Researcher: The target is immunity protein 10 of a polymorphic toxin system from Chitinophagaceae. Its sequence is: MAYEYYLQAYLNQEPQEIQVDFIIALLTKYISSAGENFVDICFDHENGCTIFMDRNSKFIGNLTISRPCSGPDFSELIYQLMQTGNFIFFEPDGKYPIILSANIEAHLPPEMIETLGKPKTAVSKEHFFELLANAR

The starting design is an 80-residue minibinder: DLLEELAEIFPKLPAEERKPFLIYIYRYFKHAFDKAYELIKKSLGGDSSELVRELEIYQPQFFQDLFQFFFRNPRRKKRQ

In silico complex, binder last:
Amino acid sequence: MAYEYYLQAYLNQEPQEIQVDFIIALLTKYISSAGENFVDICFDHENGCTIFMDRNSKFIGNLTISRPCSGPDFSELIYQLMQTGNFIFFEPDGKYPIILSANIEAHLPPEMIETLGKPKTAVSKEHFFELLANAR
Amino acid sequence: DLLEELAEIFPKLPAEERKPFLIYIYRYFKHAFDKAYELIKKSLGGDSSELVRELEIYQPQFFQDLFQFFFRNPRRKKRQ
Repeated sequence: MAYEYYLQAYLNQEPQEIQVDFIIALLTKYISSAGENFVDICFDHENGCTIFMDRNSKFIGNLTISRPCSGPDFSELIYQLMQTGNFIFFEPDGKYPIILSANIEAHLPPEMIETLGKPKTAVSKEHFFELLANAR
Repeated sequence: DLLEELAEIFPKLPAEERKPFLIYIYRYFKHAFDKAYELIKKSLGGDSSELVRELEIYQPQFFQDLFQFFFRNPRRKKRQ
């Protein structure tokens, strides 16, 4: 069964509005095809995924990564995407969510923390890669 | 609708039951989507690509809406 990674951004317990152009700029070098609600991402012939997002909106606050692949370019891309806002990374059945700064926890809905558990804070990109590898 | 009904039930669950309930609902609908893909491909064969694609676009929006309903606090939003 294929599963997804979820990236959701919050500001003061409400969905954060992030300029879609900041997101697109990070994706551009990997985009192999795109539609109104998705981009297909290719890192190499064995590694790619689809990212679902509303490309027609000026602002977005969530991304869904379908059939996540592996490899350092993909993990780096997730890290860069999460840096554009107060993102929380999660898998619905994962061990823990991930955030990039302790300050982000205060922005999350309390219901999210109660449900998904206390997020782990990555203190570096390398720590994020370790957390991502162990989150399942 | 169904997502709104689930969103009313979810906050009433004891805290320790919320993660298991979320996982149950998520897996239930993932299985339902997987079965829908199988049925469409079986029923339409080579003509299935457009409908499969429409479902592939709908599925992530459905789960995004589901999680948005689960992670909101109706009492807090009403104070805004």

Where does it sit?

Modeller: Mainly through its second and third helices, it covers target strands bearing Tyr6, Phe52 and Phe90, a loop around Pro92, and a helix carrying Glu111 to Leu116. All structures and effects of swaps here are inferred from computed predictions, not measured.

Researcher: In helix 3, binder Phe67 rests on target Tyr6, Phe90 and Pro92, and binder Phe71 on Phe90, Met112, Thr115 and Leu116. Hypothetically, would F67V/F71G make binding worse or better?

Modeller: Far worse, by prediction, with no reliable placement of the binder. Removing both rings probably empties a hydrophobic contact, though their shares can't be separated.

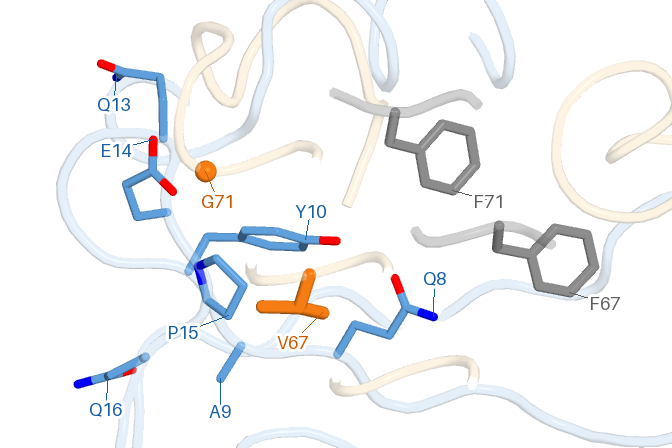
F67V/F71G laid onto the earlier pose near target Gln8, Tyr10 and Pro15, with old side chains gray, new ones orange and target residues blue. Each close-up shows one of several predicted models, with close polar atoms joined by dashes; some don't hold up in repeat predictions, and the text doesn't count them.

Researcher: In helix 2, binder Arg18 pairs with target Glu114, while Lys19 meets target Thr115 and hydrogen-bonds to the Gly94 backbone. Briefly: R18Q/K19R and binding?

Modeller: It is predicted to impair it severely, and no clear complex forms. Glutamine gives up the charge, and arginine may fit the backbone bond poorly; either could be responsible.

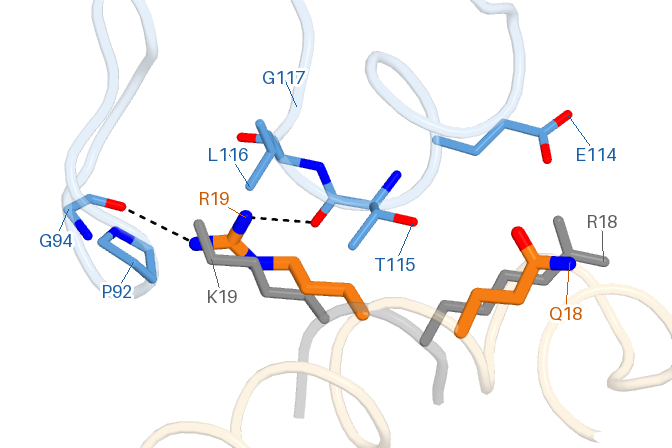
R18Q/K19R with target Gly94, Glu114 and Thr115.

Researcher: Binder Phe70 only grazes target Glu111. Would F70Y count as affinity maturation?

Modeller: No, predicted affinity erodes, and the binder's position becomes uncertain. So faint a contact doesn't explain the cost of one hydroxyl.

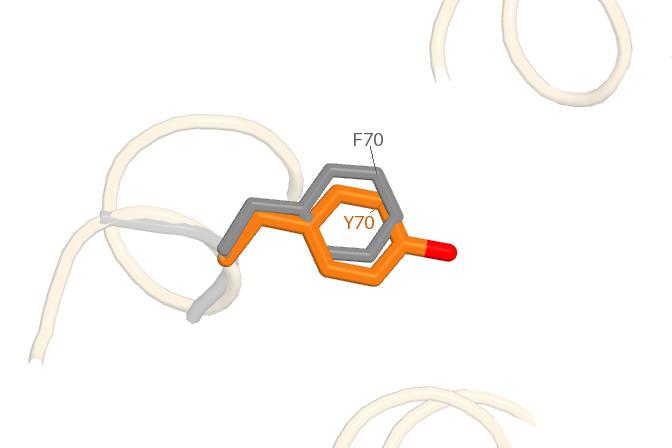
F70Y, with no target residue close enough to draw.

Researcher: Binder Ala15, in helix 2, just brushes target Glu114. Does A15K reduce binding?

Modeller: No, modelled binding holds. The lysine lies against Glu114 and forms a salt bridge, perhaps only repaying the cost of ordering a flexible, hydrated side chain. The swap isn't kept.

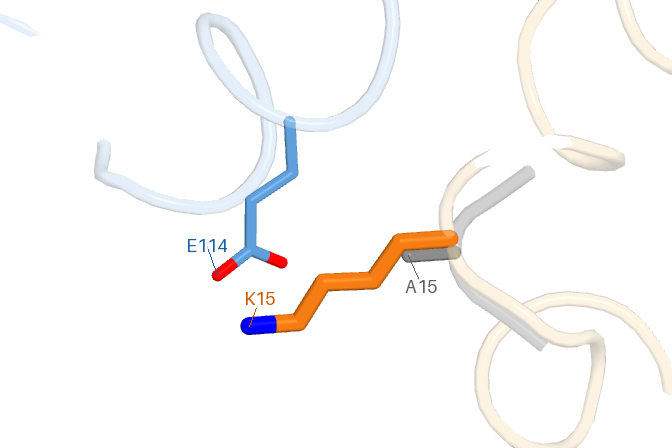
A15K with target Glu114.

Researcher: Binder Asp34 has marginal contact with target Met1, as Phe70 does with target Glu111. Would you expect D34S/F70W to help engagement?

Modeller: No, it should hinder it, and no dependable arrangement emerges. Both designs that enlarge Phe70 fare worse, hinting at limited room, although D34S may contribute here.

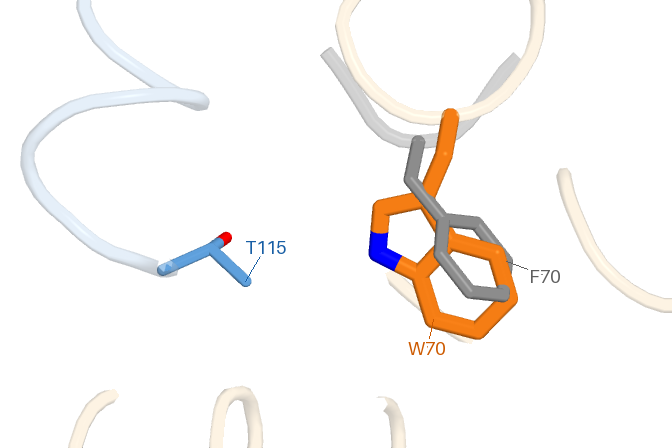
F70W with target Thr115.

Researcher: Binder Tyr26 hydrogen-bonds to target Glu4 and leans on Pro92. Binder Gln64 bonds to target Gln8 and touches Asn62. Would Y26L/Q64Y make binding worse or better?

Modeller: Much worse in the prediction, which can't settle on a complex. Leucine can't supply the hydrogen bond, and tyrosine may be too bulky for the glutamine's polar niche.

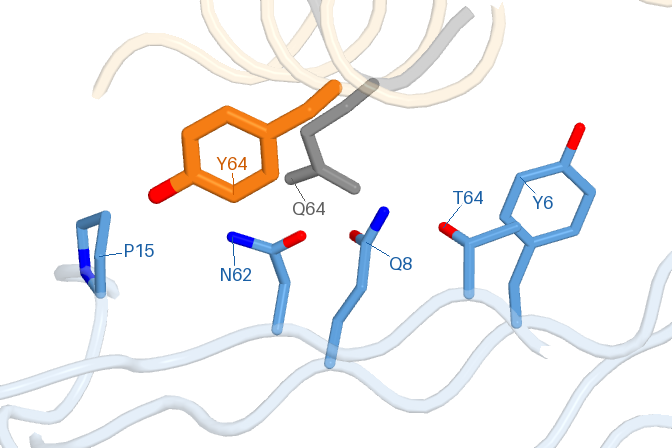
Q64Y with target Tyr6, Gln8, Asn62 and Thr64.

Researcher: Y26H/P74A replaces that same tyrosine beside target Glu4 and Pro92, plus a helix 3 proline with no consistent contact. What happens to binding?

Modeller: It is predicted to improve, and this becomes the parent sequence. His26 keeps both contacts, and Ala74 meets target Glu111. Binder Arg18, Leu22 and Gln64 gain packing on target Thr115, Pro92 and Gln8 respectively, while binder Arg27 loses its bridge to Asp93 and Phe71 its contact with Phe90. A smaller polar ring may fit more easily, or alanine may regularize the helix; neither swap is isolated.

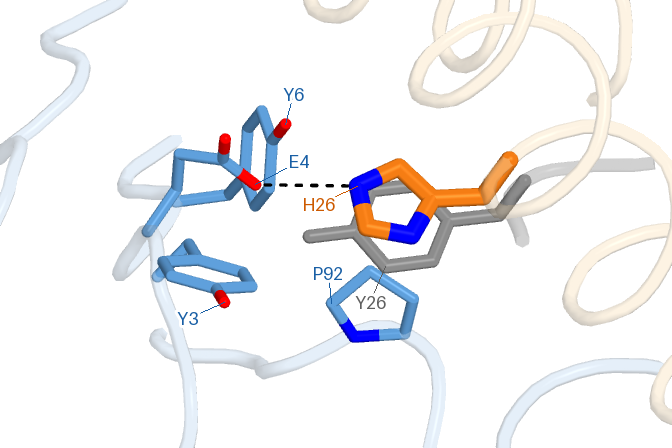
Y26H with target Glu4, Tyr6 and Pro92.

Researcher: Binder Leu22 now sits on target Pro92, and binder Lys78 pairs with Glu114. Would L22Y/K78Y mature affinity?

Modeller: No, computed affinity falls sharply, leaving no trustworthy pose. Tyrosine may crowd the loop at Pro92, and the other swap removes a charge facing an acidic helix.

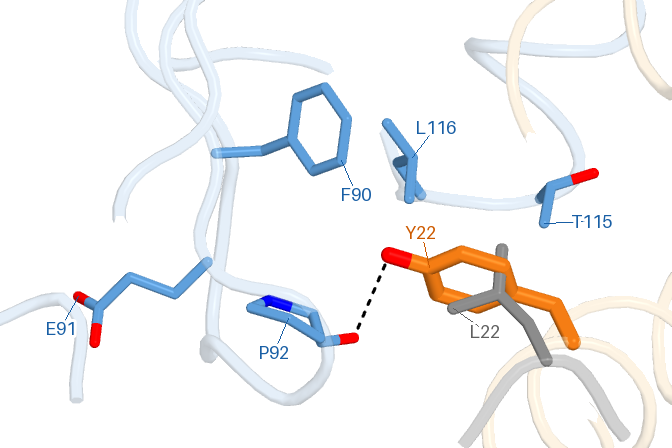
L22Y with target Phe90, Pro92 and Thr115.

Researcher: Binder Arg27 now scarcely reaches target Asp93, and binder Ile57 lies against Phe38. Does R27V/I57H reduce binding?

Modeller: Yes, predicted binding drops greatly. Val27 has no lasting contact, while His57 touches target Phe38 and Phe52. Binder Ile23 gains target Pro92, but His26 loses its bond to target Glu4, and Pro60 leaves target Thr64. Those changes suggest the binder seats less well overall.

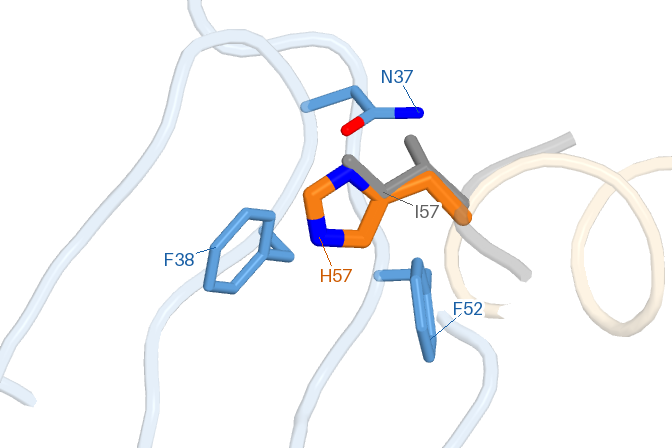
I57H with target Asn37, Phe38 and Phe52.

Researcher: Back to binder Phe67, among target Tyr6, Phe90 and Pro92. Would you expect F67P to help engagement?

Modeller: No, it should hinder it badly, and the binder finds no definite position. Proline removes the ring and probably distorts helix 3. Both designs lacking Phe67 are consistent with its packing being important.

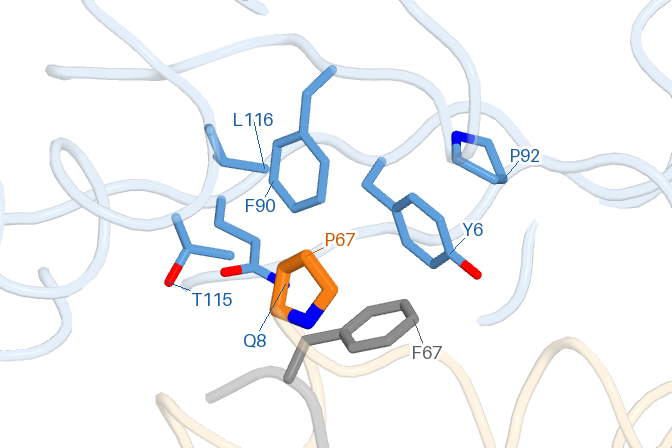
F67P with target Tyr6, Phe90 and Pro92.

Researcher: Binder Phe10 reaches from helix 1 to target Thr115, and Lys78 bridges to target Glu114. Hypothetically, is F10Y/K78R worse or better at binding?

Modeller: Far worse, as modelled, with no convincing complex. Both swaps look conservative, and the contacts offer no clear explanation, though burying a hydroxyl could be costly.

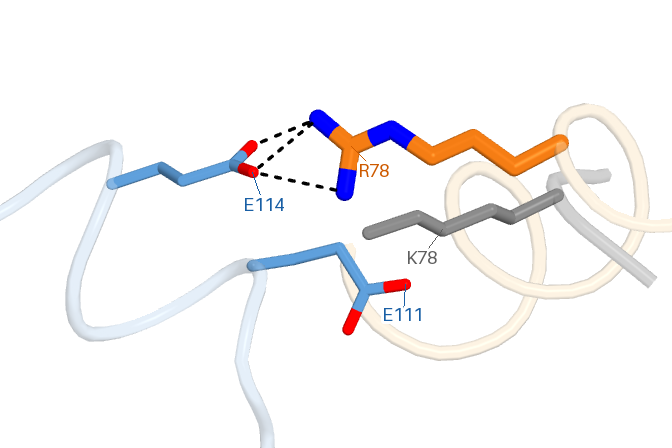
K78R with target Glu111 and Glu114.

Researcher: Binder Lys19 touches target Asp93 and Thr115 and bonds to the Gly94 backbone, while binder Glu56 skims Phe52. Briefly: K19F/E56H and binding?

Modeller: A large predicted loss, with the docking unresolved. Phenylalanine's side chain can't donate that hydrogen bond. Both designs replacing Lys19 suffer, which suggests it matters, but each carries another swap.

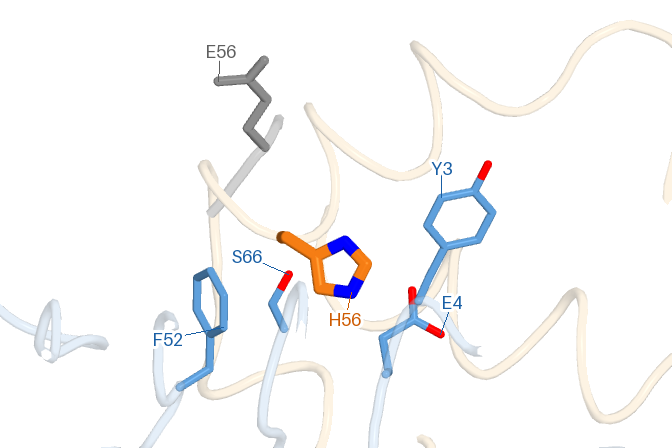
E56H laid onto the earlier pose, near target Glu4, Phe52 and Ser66.

Researcher: L22Q changes only the binder leucine on target Pro92. Would that be an affinity-maturing swap?

Modeller: No, it is expected to erode affinity. Gln22 hydrogen-bonds to the Pro92 backbone and binder Phe71 regains target Phe90, but binder Gln68 loses a bond to target Tyr10. The new bond probably doesn't make up for leucine's nonpolar packing.

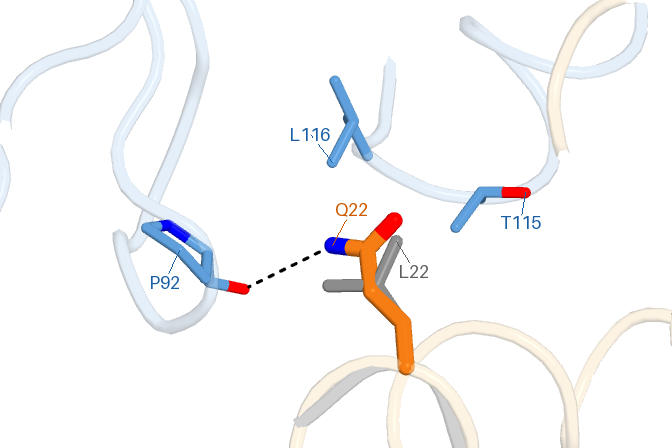
L22Q with target Pro92, Thr115 and Leu116.

Researcher: Binder Pro60, within helix 3, rests on target Phe52 and Thr64. Does P60S reduce binding?

Modeller: No, predicted binding increases greatly, and P60S joins Y26H/P74A in the parent sequence. Serine keeps both contacts and adds a hydrogen bond to Thr64. Binder Leu22 regains target Thr115, and Arg53 bridges to target Asp40, though it also nears the like-charged Arg67. Binder Ile57 and Gln64 lose packing on target Phe38 and Gln8. The hydroxyl likely suits the neighbouring threonine, and removing proline may also relax the helix.

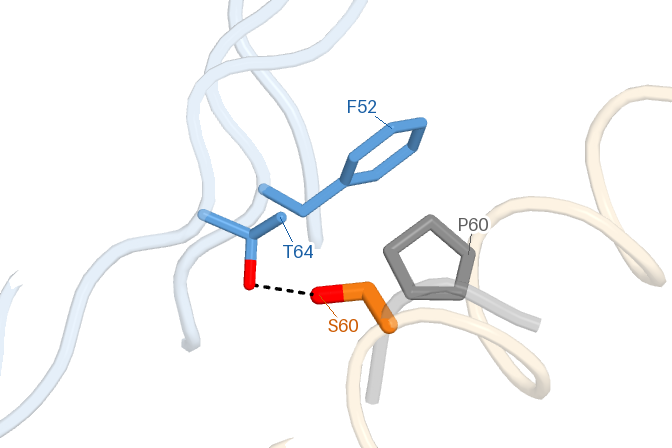
P60S with target Phe52 and Thr64.

Researcher: Binder Glu56 now lies on target Phe52 and pairs with Arg67, while binder Phe63 meets Tyr6. Should E56W/F63M help engagement?

Modeller: No, it should hinder it considerably. Trp56 touches Phe52 and Arg67 without the salt bridge, and Met63 still meets Tyr6. Binder His26 gains a bond to Tyr6, and Arg53 moves clear of target Arg67. Losing the charge pair, the aromatic pairing or both probably outweighs those gains.

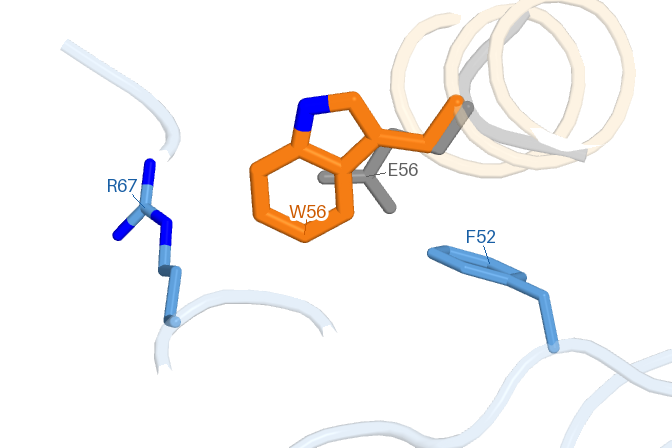
E56W with target Phe52 and Arg67.

Researcher: Binder Glu38, in helix 2, makes no regular contact with the target. Would E38D make binding worse or better?

Modeller: Neither, by prediction. Aspartate also stays off the target and preserves the charge, so probably little changes. It isn't carried forward.

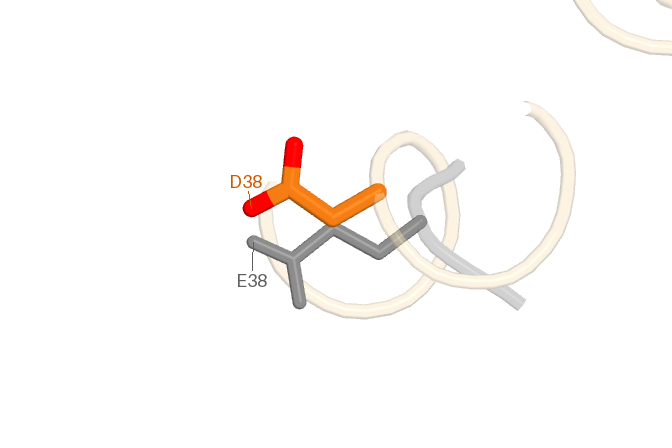
E38D, with no target residue near enough to show.

Researcher: Binder Leu66 is in helix 3 but has no stable partner on the target. Briefly: L66M and binding?

Modeller: No appreciable effect is predicted. Methionine finds no partner either and presumably fills a similar hydrophobic role. The parent sequence stays.

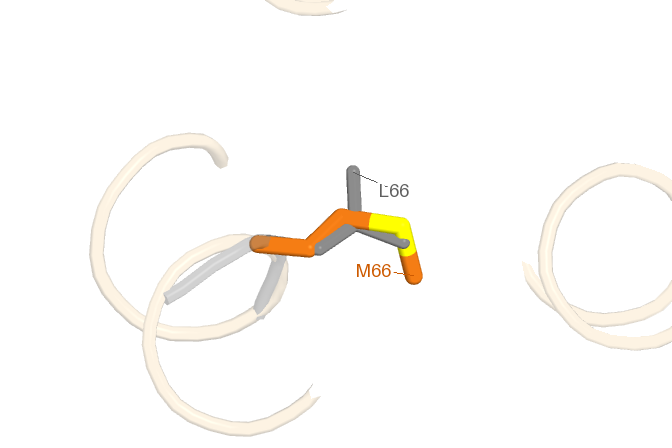
L66M, with no target residue in drawing range.

Researcher: Binder Tyr37, in helix 2, also lacks a persistent contact. Would Y37K mature affinity?

Modeller: No, computed affinity stays flat, and the swap is left out. Lysine remains off the interface, which likely explains why such different chemistry is tolerated.

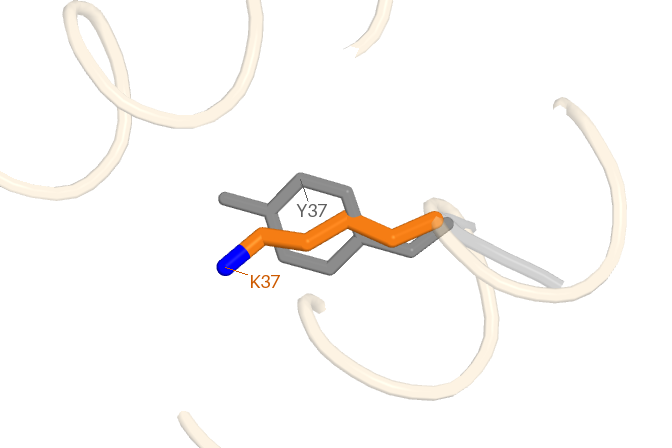
Y37K, with no target residue close enough to appear.

Researcher: In this parent sequence, binder Lys78 no longer holds a steady contact. Does K78D reduce binding?

Modeller: No, binding is predicted to hold, and the swap isn't adopted. Asp78 sits near the like-charged target Glu111, and binder Arg72 loses packing on target Pro15. This end of the helix may be exposed enough to tolerate the repulsion. That casts suspicion on L22Y and F10Y in the earlier pairs, although Lys78 had a salt bridge in their parent sequence.

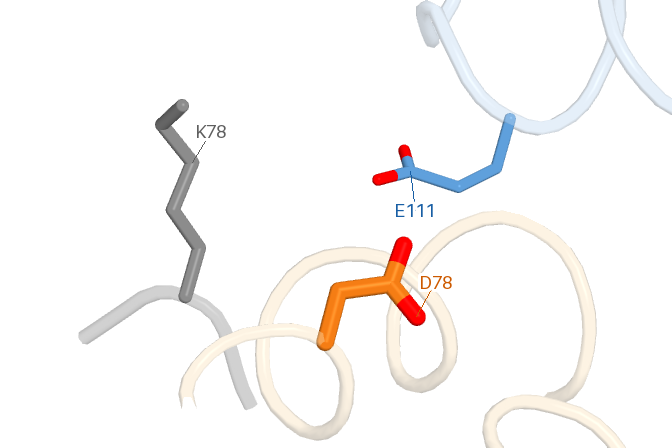
K78D near target Glu111, with the old binder laid onto the new pose.

Researcher: Which design comes out best overall?

Modeller: The one carrying Y26H/P60S/P74A, which has a confidently modelled interface and is predicted to bind far better than the start. Its sequence is: DLLEELAEIFPKLPAEERKPFLIYIHRYFKHAFDKAYELIKKSLGGDSSELVRELEIYQSQFFQDLFQFFFRNARRKKRQ

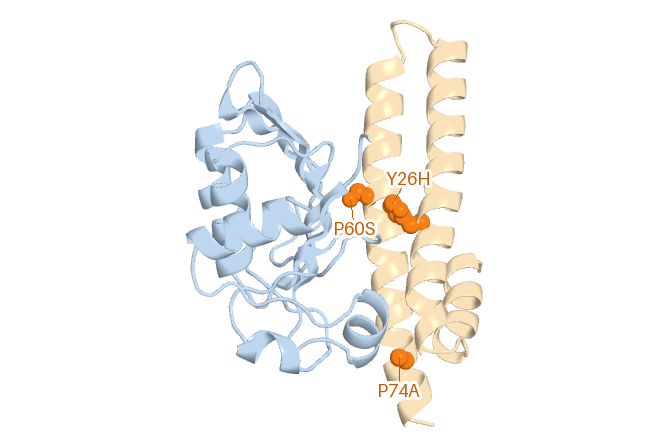
The whole final complex, with the target pale blue, the binder pale orange and side chains that differ from the start as orange spheres.

Researcher: So what does this target want from a binder?

Modeller: The predictions favor a hydrophobic centre on helix 3, with binder Phe63 and Phe67 on target Tyr6, Phe67 also on Phe90 and Pro92, and Phe71 against target Met112, Thr115 and Leu116. Binder Phe10 and Leu22 add nonpolar cover for Thr115, and a compact histidine at binder position 26 fits beside Pro92.

Around that centre they favor matched polar groups. The clearest case is a small hydrogen-bonding serine at binder position 60, facing target Thr64. With less direct support, they favor keeping binder Arg18 by target Glu111 and Glu114, Lys19 at the target's Gly94 backbone, Glu56 opposite target Arg67, and Gln64 bonded to target Gln8.

They disfavor proline along the contact stretch of helix 3, loss of the central rings, glutamine or possibly a bulky ring at position 22, and larger aromatics at 70. Binder positions 15, 37, 38, 66 and 78 each tolerate a swap without benefit, and an extra salt bridge or hydrogen bond does not by itself ensure better predicted binding.